A phenylalanine on one strand, next to an aspartate, is the most distinctive residue of the site considered here. The target is an AlpA family transcriptional regulator from Actinomycetes, possibly just one domain of it, and the binder is an 80-residue helical minibinder. All structures and binding effects described here come from prediction, not measurement.

Target sequence: MSRHLMGAGEIAKRLGLSRQRVQQLAERDDWPEPFDELAMGRVWLISDIEAWIQRQRIEQRSGEPPPET

Starting binder: SPAERAARAESARLVRMAKNILTETEFKSIEEFEKMYQKILRYARRQAKKVPGVDIKRLERLIKEIREEAKKLAKARLAQ

Modelled complex:
């Protein structure tokens, strides 16, 4: 898997969820569209998933300071 | 206008995505590089169609230019 792409298993690991739960999340209207669909499943841009996570987490966590440049 | 800003932002996002993937991935062959380029182009077209005002022909041209430059890098890395 490219350093820019992740499948459901990698997303599950990133979120601390089961793969099945990630597949349920992927049916939501706000979930990013996949970059591609392989024989073994859909893949998403990591940047798209991280943006989705950031939108979900804005109200939840005291954060690490964001890098500013 | 907000619509024009959104179209420019989406085009810029897609161009940056193409550049990052094509220059930062360690391709094992030029065939693998070309396959990734085609996937990028297909994804970029699909995303651009969802945002009114994106100049899809210009976007495709920019991504093709990125591909040509990134291909030189991929060839050089494979020759090492």
């Amino acid at each position: 898997m490219s350093r820019h792409l992740m499948g459901a298993g990698e997303i599950a690991k990133r979120l601390g969820l089961s793969r099945q739960r990630v597949q349920q999340l992927a049916e939501r209207d706000d979930w990013p569209e996949p970059f591609d669909e392989l024989a073994m499943g859909r893949v998403w841009l990591i940047s798209d998933i991280e943006a989705w996570i950031q939108r979900q987490r804005i109200e939840q966590r005291s954060g690490e300071p964001p890098p500013e440049t | 206008s907000p619509a024009e800003r959104a179209a420019r932002a989406e085009s810029a996002r897609l161009v940056r995505m193409a550049k990052n993937i094509l220059t930062e991935t360690e391709f094992k062959s030029i065939e693998e590089f070309e396959k990734m380029y085609q996937k990028i182009l297909r994804y970029a077209r699909r995303q651009a169609k969802k945002v009114p005002g994106v100049d899809i022909k210009r976007l495709e041209r920019l991504i093709k230019e990125i591909r040509e430059e990134a291909k030189k890098l991929a060839k050089a890395r494979l020759a090492q």

At the start, binder residues I21, M36, K39, I40 and Y43 surround that phenylalanine, target F35, while polar side chains reach target H4, E33, D36 and D48. Each variant makes replacements in the running best, initially the starting binder, and is compared with it.

## Variant 1: M17Q and K50R

When you put M17Q and K50R into the binder, predicted affinity falls. Q17 trades methionine's packing against target L45 for hydrogen bonds to target S47 and D48, and binder I21 loses target F35. R50 preserves the salt bridge to target E33, so lost nonpolar contact is the likelier cause.

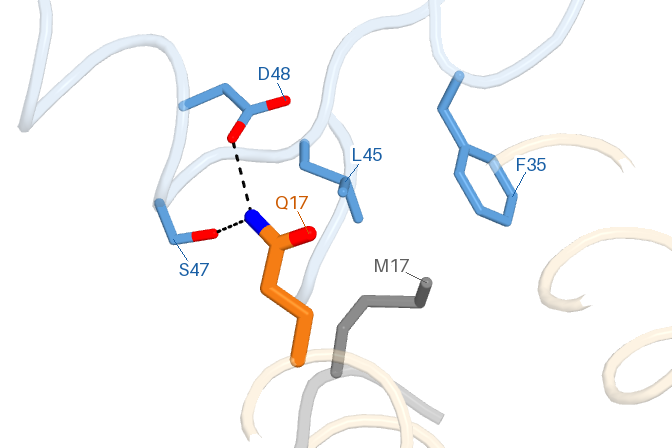
M17Q near target F35, L45, S47 and D48, with the old side chain gray, the new one orange and target residues blue. Dashes in these pictures mark polar contacts in a single prediction; the description keeps to bonds found in a majority of the models.

## Variant 2: N20D and K35R

The N20D, K35R variant is predicted to bind better and becomes the running best. Position 20 only grazes target H4, before and after, and neither lysine nor arginine at 35 holds a steady contact. The contacts do not explain the gain.

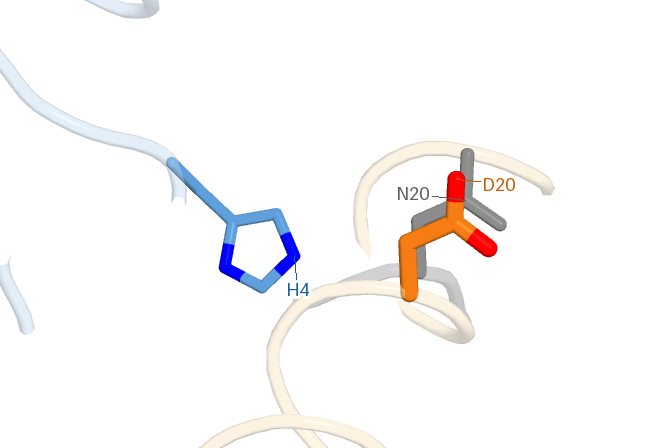
N20D beside target H4.

## Variant 3: E31A and K39T

With E31A and K39T, predicted binding goes up, and both are carried forward. Position 31 stays off the target. T39 still lies against target F35 and D36 but gives up lysine's salt bridge. In this new running best, binder R35 pairs with target D36, perhaps making the lysine unnecessary.

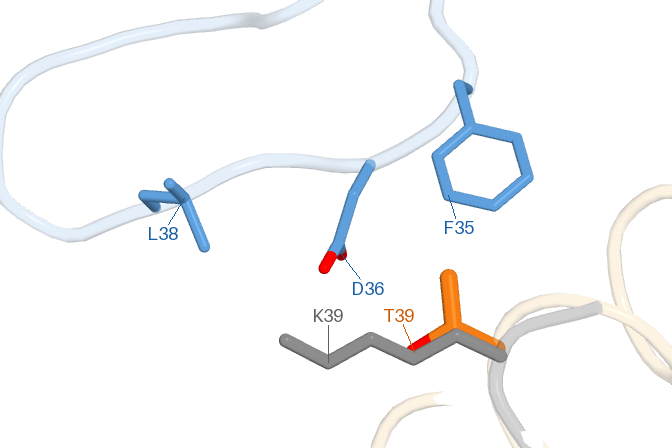
K39T with target F35, D36 and L38.

## Variant 4: D20H and K50Y

Putting D20H and K50Y into the binder lowers predicted affinity. Binder D20, which by now has a backbone hydrogen bond to target H4, becomes a histidine that scarcely reaches it. Y50 offers target E33 a neutral hydrogen bond in place of a salt bridge. Either loss could outweigh a new bond from binder T25 to target S2.

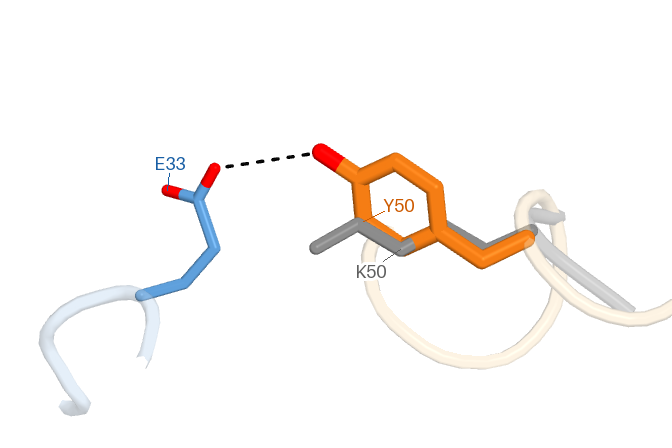
K50Y beside target E33.

## Variant 5: D20E and I40L

The D20E, I40L variant is expected to bind worse and is dropped. E20 keeps the charge but loses the bond to target H4, although binder T25 again gains target S2. L40 meets target F35 as isoleucine does. Both replacements are conservative, so side-chain length or branching may matter.

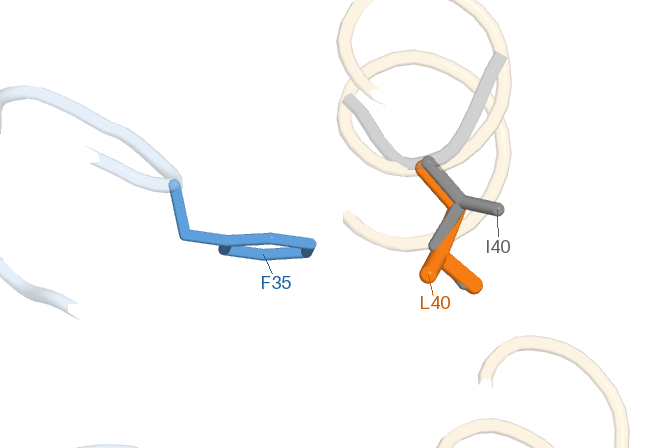
I40L against target F35.

## Variant 6: I21Y and Y43L

With I21Y and Y43L, predicted binding goes down sharply. Y21 leaves target H4 for L5 and D36, still touching F35. Binder L43 retains target F35 but lacks tyrosine's contact with L45 and hydrogen bond to D48. The binder shifts: its D20 gains target R3, while its R13 and E24 lose target D48 and H4. Relocating an aromatic ring apparently disturbs the whole fit.

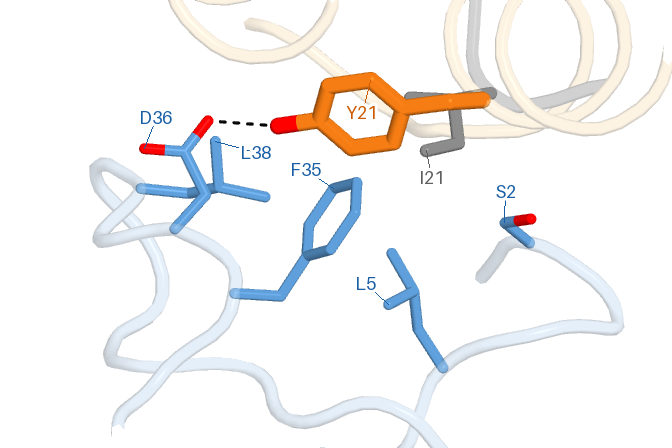
I21Y with target L5, F35 and D36, the old binder overlaid on the new pose.

## Variant 7: R13V and R42E

When R13V and R42E enter the binder, predicted affinity falls. The arginines form salt bridges with target D48 and D36, respectively, and neither new residue holds a contact. Removing positive charge opposite an acidic surface plausibly accounts for the result.

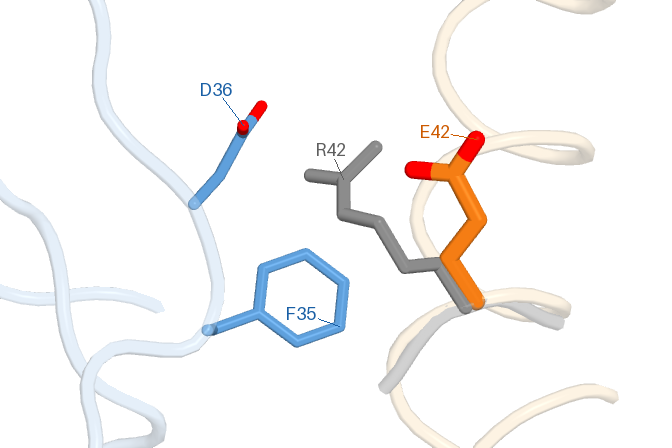
R42E near target F35 and D36.

## Variant 8: I21N and R46L

The I21N, R46L variant binds far worse in the prediction. N21 stays against target H4 and hydrogen-bonds to S2, but abandons F35. Binder L46 cannot reproduce arginine's salt bridge to target E33 or its bond to the P34 backbone. Each new side chain seems mismatched to the old one's partners.

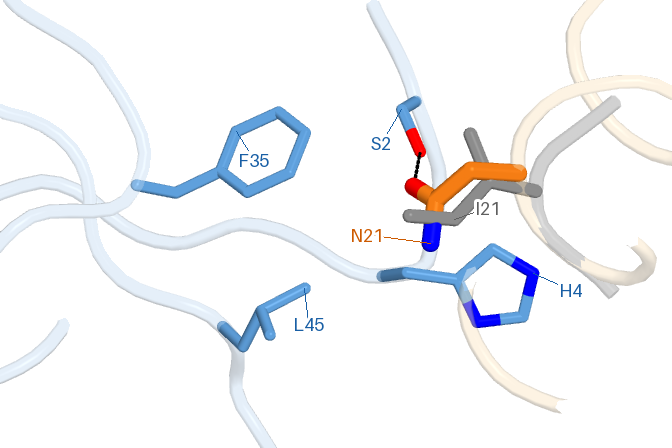
I21N among target S2, H4, F35 and L45.

## Variant 9: R35K and T39A

With R35K and T39A, modelled binding goes down. Binder K35 fails to keep the salt bridge to target D36, and the smaller alanine at 39 touches F35 but no longer D36. Binder R46 gains a bond to the target F35 backbone, which apparently does not compensate.

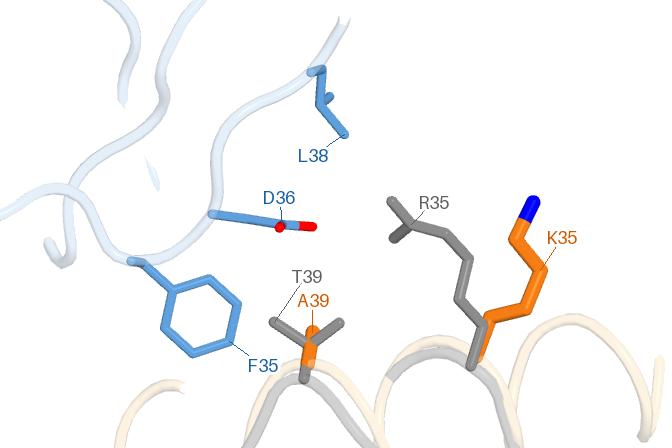
T39A and R35K with target F35, D36 and L38.

## Variant 10: M17F and Y43Q

Putting M17F and Y43Q into the binder cuts predicted affinity steeply. F17 adds target H4 and F35 to its contact with L45, but binder Q43 loses target L45 and D48. The binder moves as in variant 6, with the same gains and losses elsewhere. The shared removal of Y43 makes it the leading suspect.

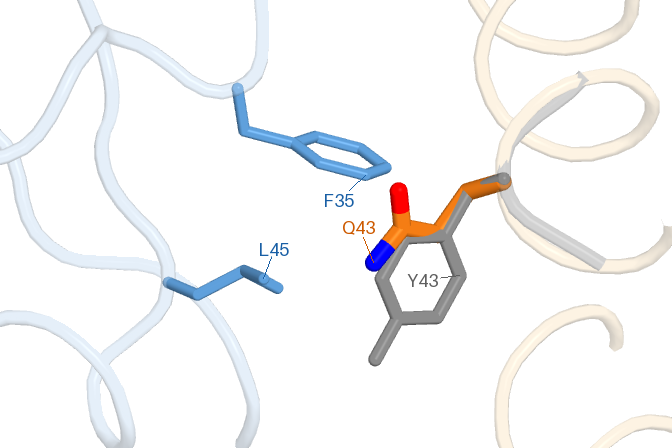
Y43Q with target F35 and L45, the old binder overlaid on the new pose.

## Variant 11: D20Y and E24S

The D20Y, E24S variant is predicted to bind worse. Y20 rests against target H4 without the backbone bond, while S24 hydrogen-bonds to it without glutamate's packing. Binder T25 gains target H4, and binder Q47 loses target E33. Removing both acids near the target's basic R3 may contribute.

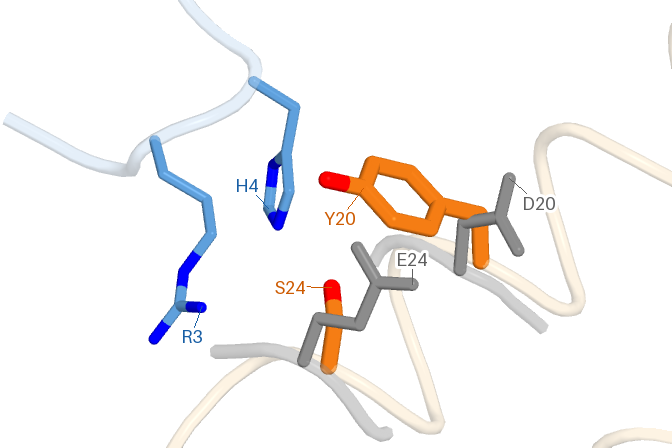
E24S and D20Y near target R3 and H4.

## Variant 12: E24Q and T39K

With E24Q and T39K, computed binding goes down. Q24 keeps glutamate's contacts with target H4, and K39 regains its salt bridge to target D36, so the contacts do not explain the loss. Still, the direction agrees with variant 3: an extra salt bridge need not help.

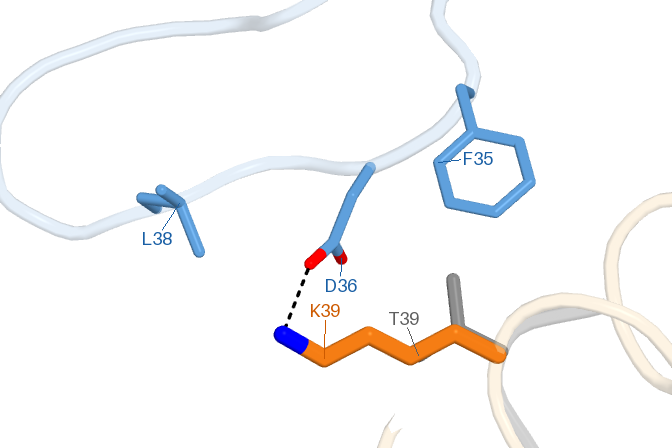
T39K with target F35, D36 and L38.

## Variant 13: D20E and R35V

When you put D20E and R35V into the binder, predicted affinity falls. E20 again lets go of the bond to target H4, and valine at 35, short and uncharged, cannot pair with target D36. Either lost polar contact could be responsible.

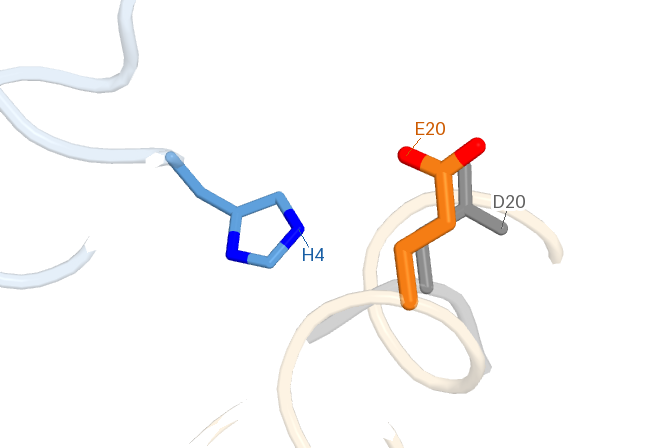
D20E beside target H4.

## Variant 14: I21N and R35L

The I21N, R35L variant is expected to bind far worse. N21 again exchanges target F35 for a bond to S2, and binder L35 forfeits the salt bridge to target D36. Other variants lacking R35 suffer less, and both containing I21N fare badly, which points to the lost isoleucine.

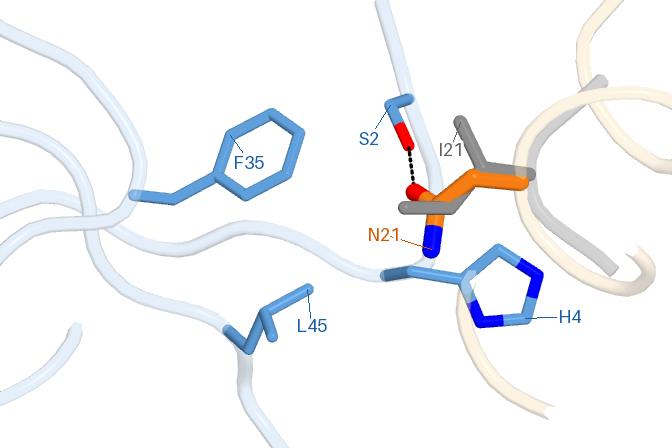
I21N among target S2, H4, F35 and L45.

## Variant 15: D20Q and Y43V

With D20Q and Y43V, predicted binding drops steeply. No reliable arrangement of the complex emerges, so new contacts cannot be assigned. Valine is probably too small to span target F35 and L45 as tyrosine does. Leucine and glutamine here also accompany large losses, although none is tested alone.

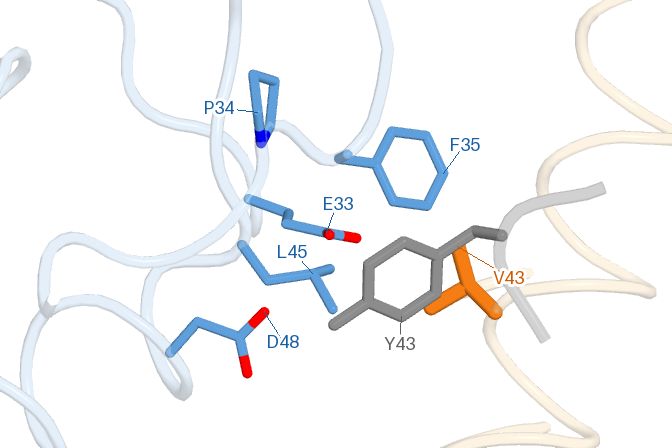
Y43V near target E33, F35, L45 and D48.

## Variant 16: T25L and Q47E

Putting T25L and Q47E into the binder raises predicted affinity, giving a new running best. In the binder's loop, threonine only skims target S2 and H4, whereas leucine settles against M1, S2 and L5. E47 loses glutamine's bond to target E33.

The binder shifts. Its M17 moves from target L45 to H4 and F35, its D20 meets target R3, and its R13 and E24 lose their bonds to target D48 and H4. The leucine's nonpolar contact is a plausible source of the gain.

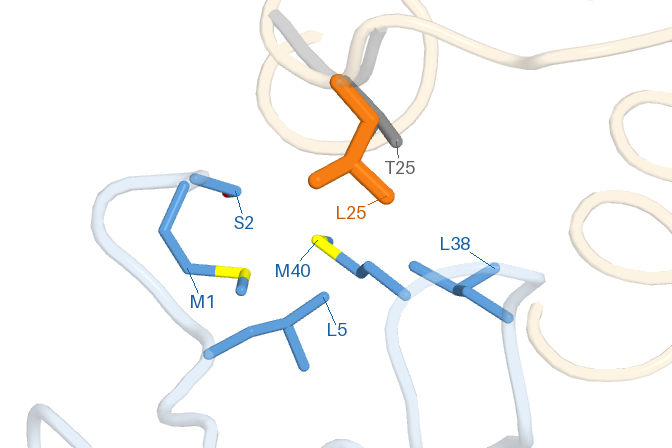
T25L with target M1, S2 and L5, the old binder overlaid on the new pose.

## Variant 17: D20Q and E24N

The D20Q, E24N variant binds far worse in the prediction. In the shifted arrangement, both binder acids form salt bridges with target R3. Q20 keeps only target H4, and N24 merely touches S2, losing the hydrogen bonds to S2 and the R3 backbone. Neutral amides appear to be poor partners for this arginine.

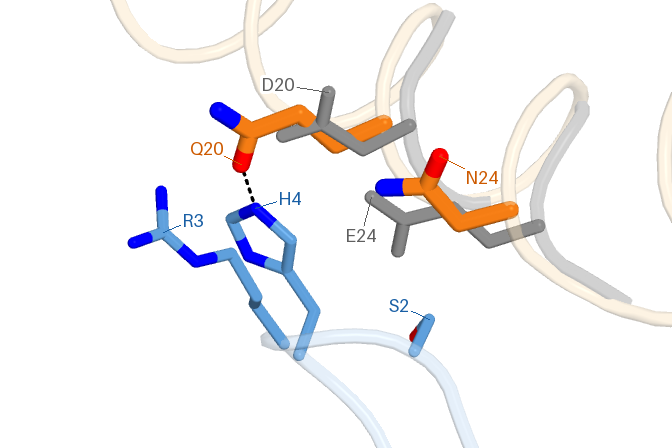
D20Q and E24N with target S2, R3 and H4.

## Variant 18: M17L and E32R

With M17L and E32R, modelled binding goes down sharply. L17 keeps target H4 but misses F35, perhaps lacking methionine's reach. R32 gives up glutamate's packing against target L38 and its bond to the target A39 backbone, and binder M36 also loses L38. Both sites lose contact, so the blame cannot be divided.

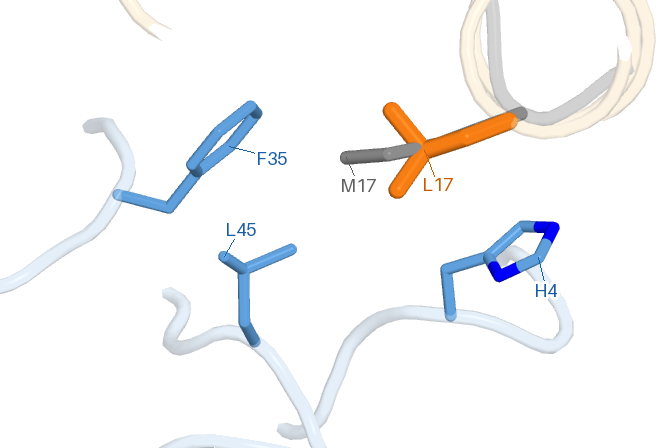
M17L with target H4, F35 and L45.

## Variant 19: L25E and R35Q

When L25E and R35Q enter the binder, predicted affinity falls. E25 exchanges leucine's packing for hydrogen bonds along target S2, R3 and H4, and binder Q35 loses target D36. The binder slides back, its R13 and M17 returning to target D48 and L45. This reversal suggests that L25 holds the shifted arrangement.

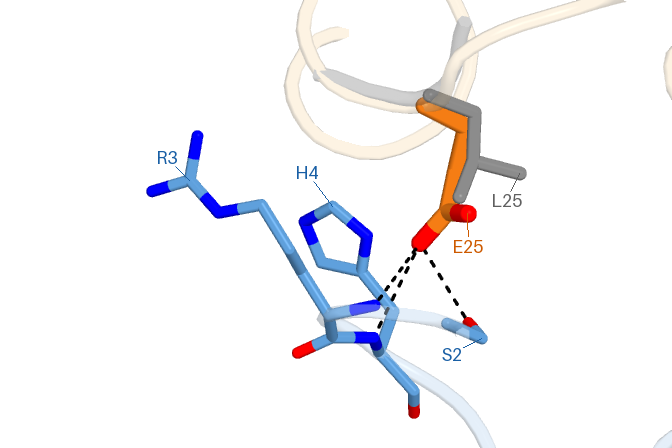
L25E with target S2, R3 and H4, the old binder overlaid on the new pose.

## The resulting design

Variant 16 is the best overall, carrying N20D, T25L, E31A, K35R, K39T and Q47E. Its interface is modelled with confidence, and it is predicted to bind far better than the starting binder.

Final binder: SPAERAARAESARLVRMAKDILTELEFKSIAEFERMYQTILRYARREAKKVPGVDIKRLERLIKEIREEAKKLAKARLAQ

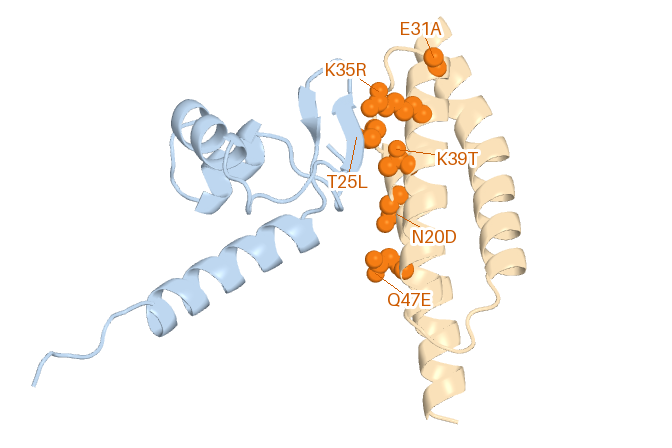
The final complex, with the target pale blue, the binder pale orange and side chains that differ from the start as orange spheres.

Since replacements come in pairs, individual preferences remain inferences. The predictions favor a nonpolar cluster around target F35, supplied by binder M17, I21, M36, I40 and Y43, with the tyrosine also covering target L45. At the target's N-terminus, they favor leucine at binder position 25 against M1 and L5, and acids at 20 and 24 around R3. Target D36 is best met by arginine at binder position 35 and a compact, hydrogen-bonding threonine at 39, while binder E32 suits target L38 and the A39 backbone.

The predictions argue against shrinking binder Y43, making positions 17, 21 or 25 polar, and neutralizing the acids that face target R3. They give no support to buying extra hydrogen bonds at the price of nonpolar packing.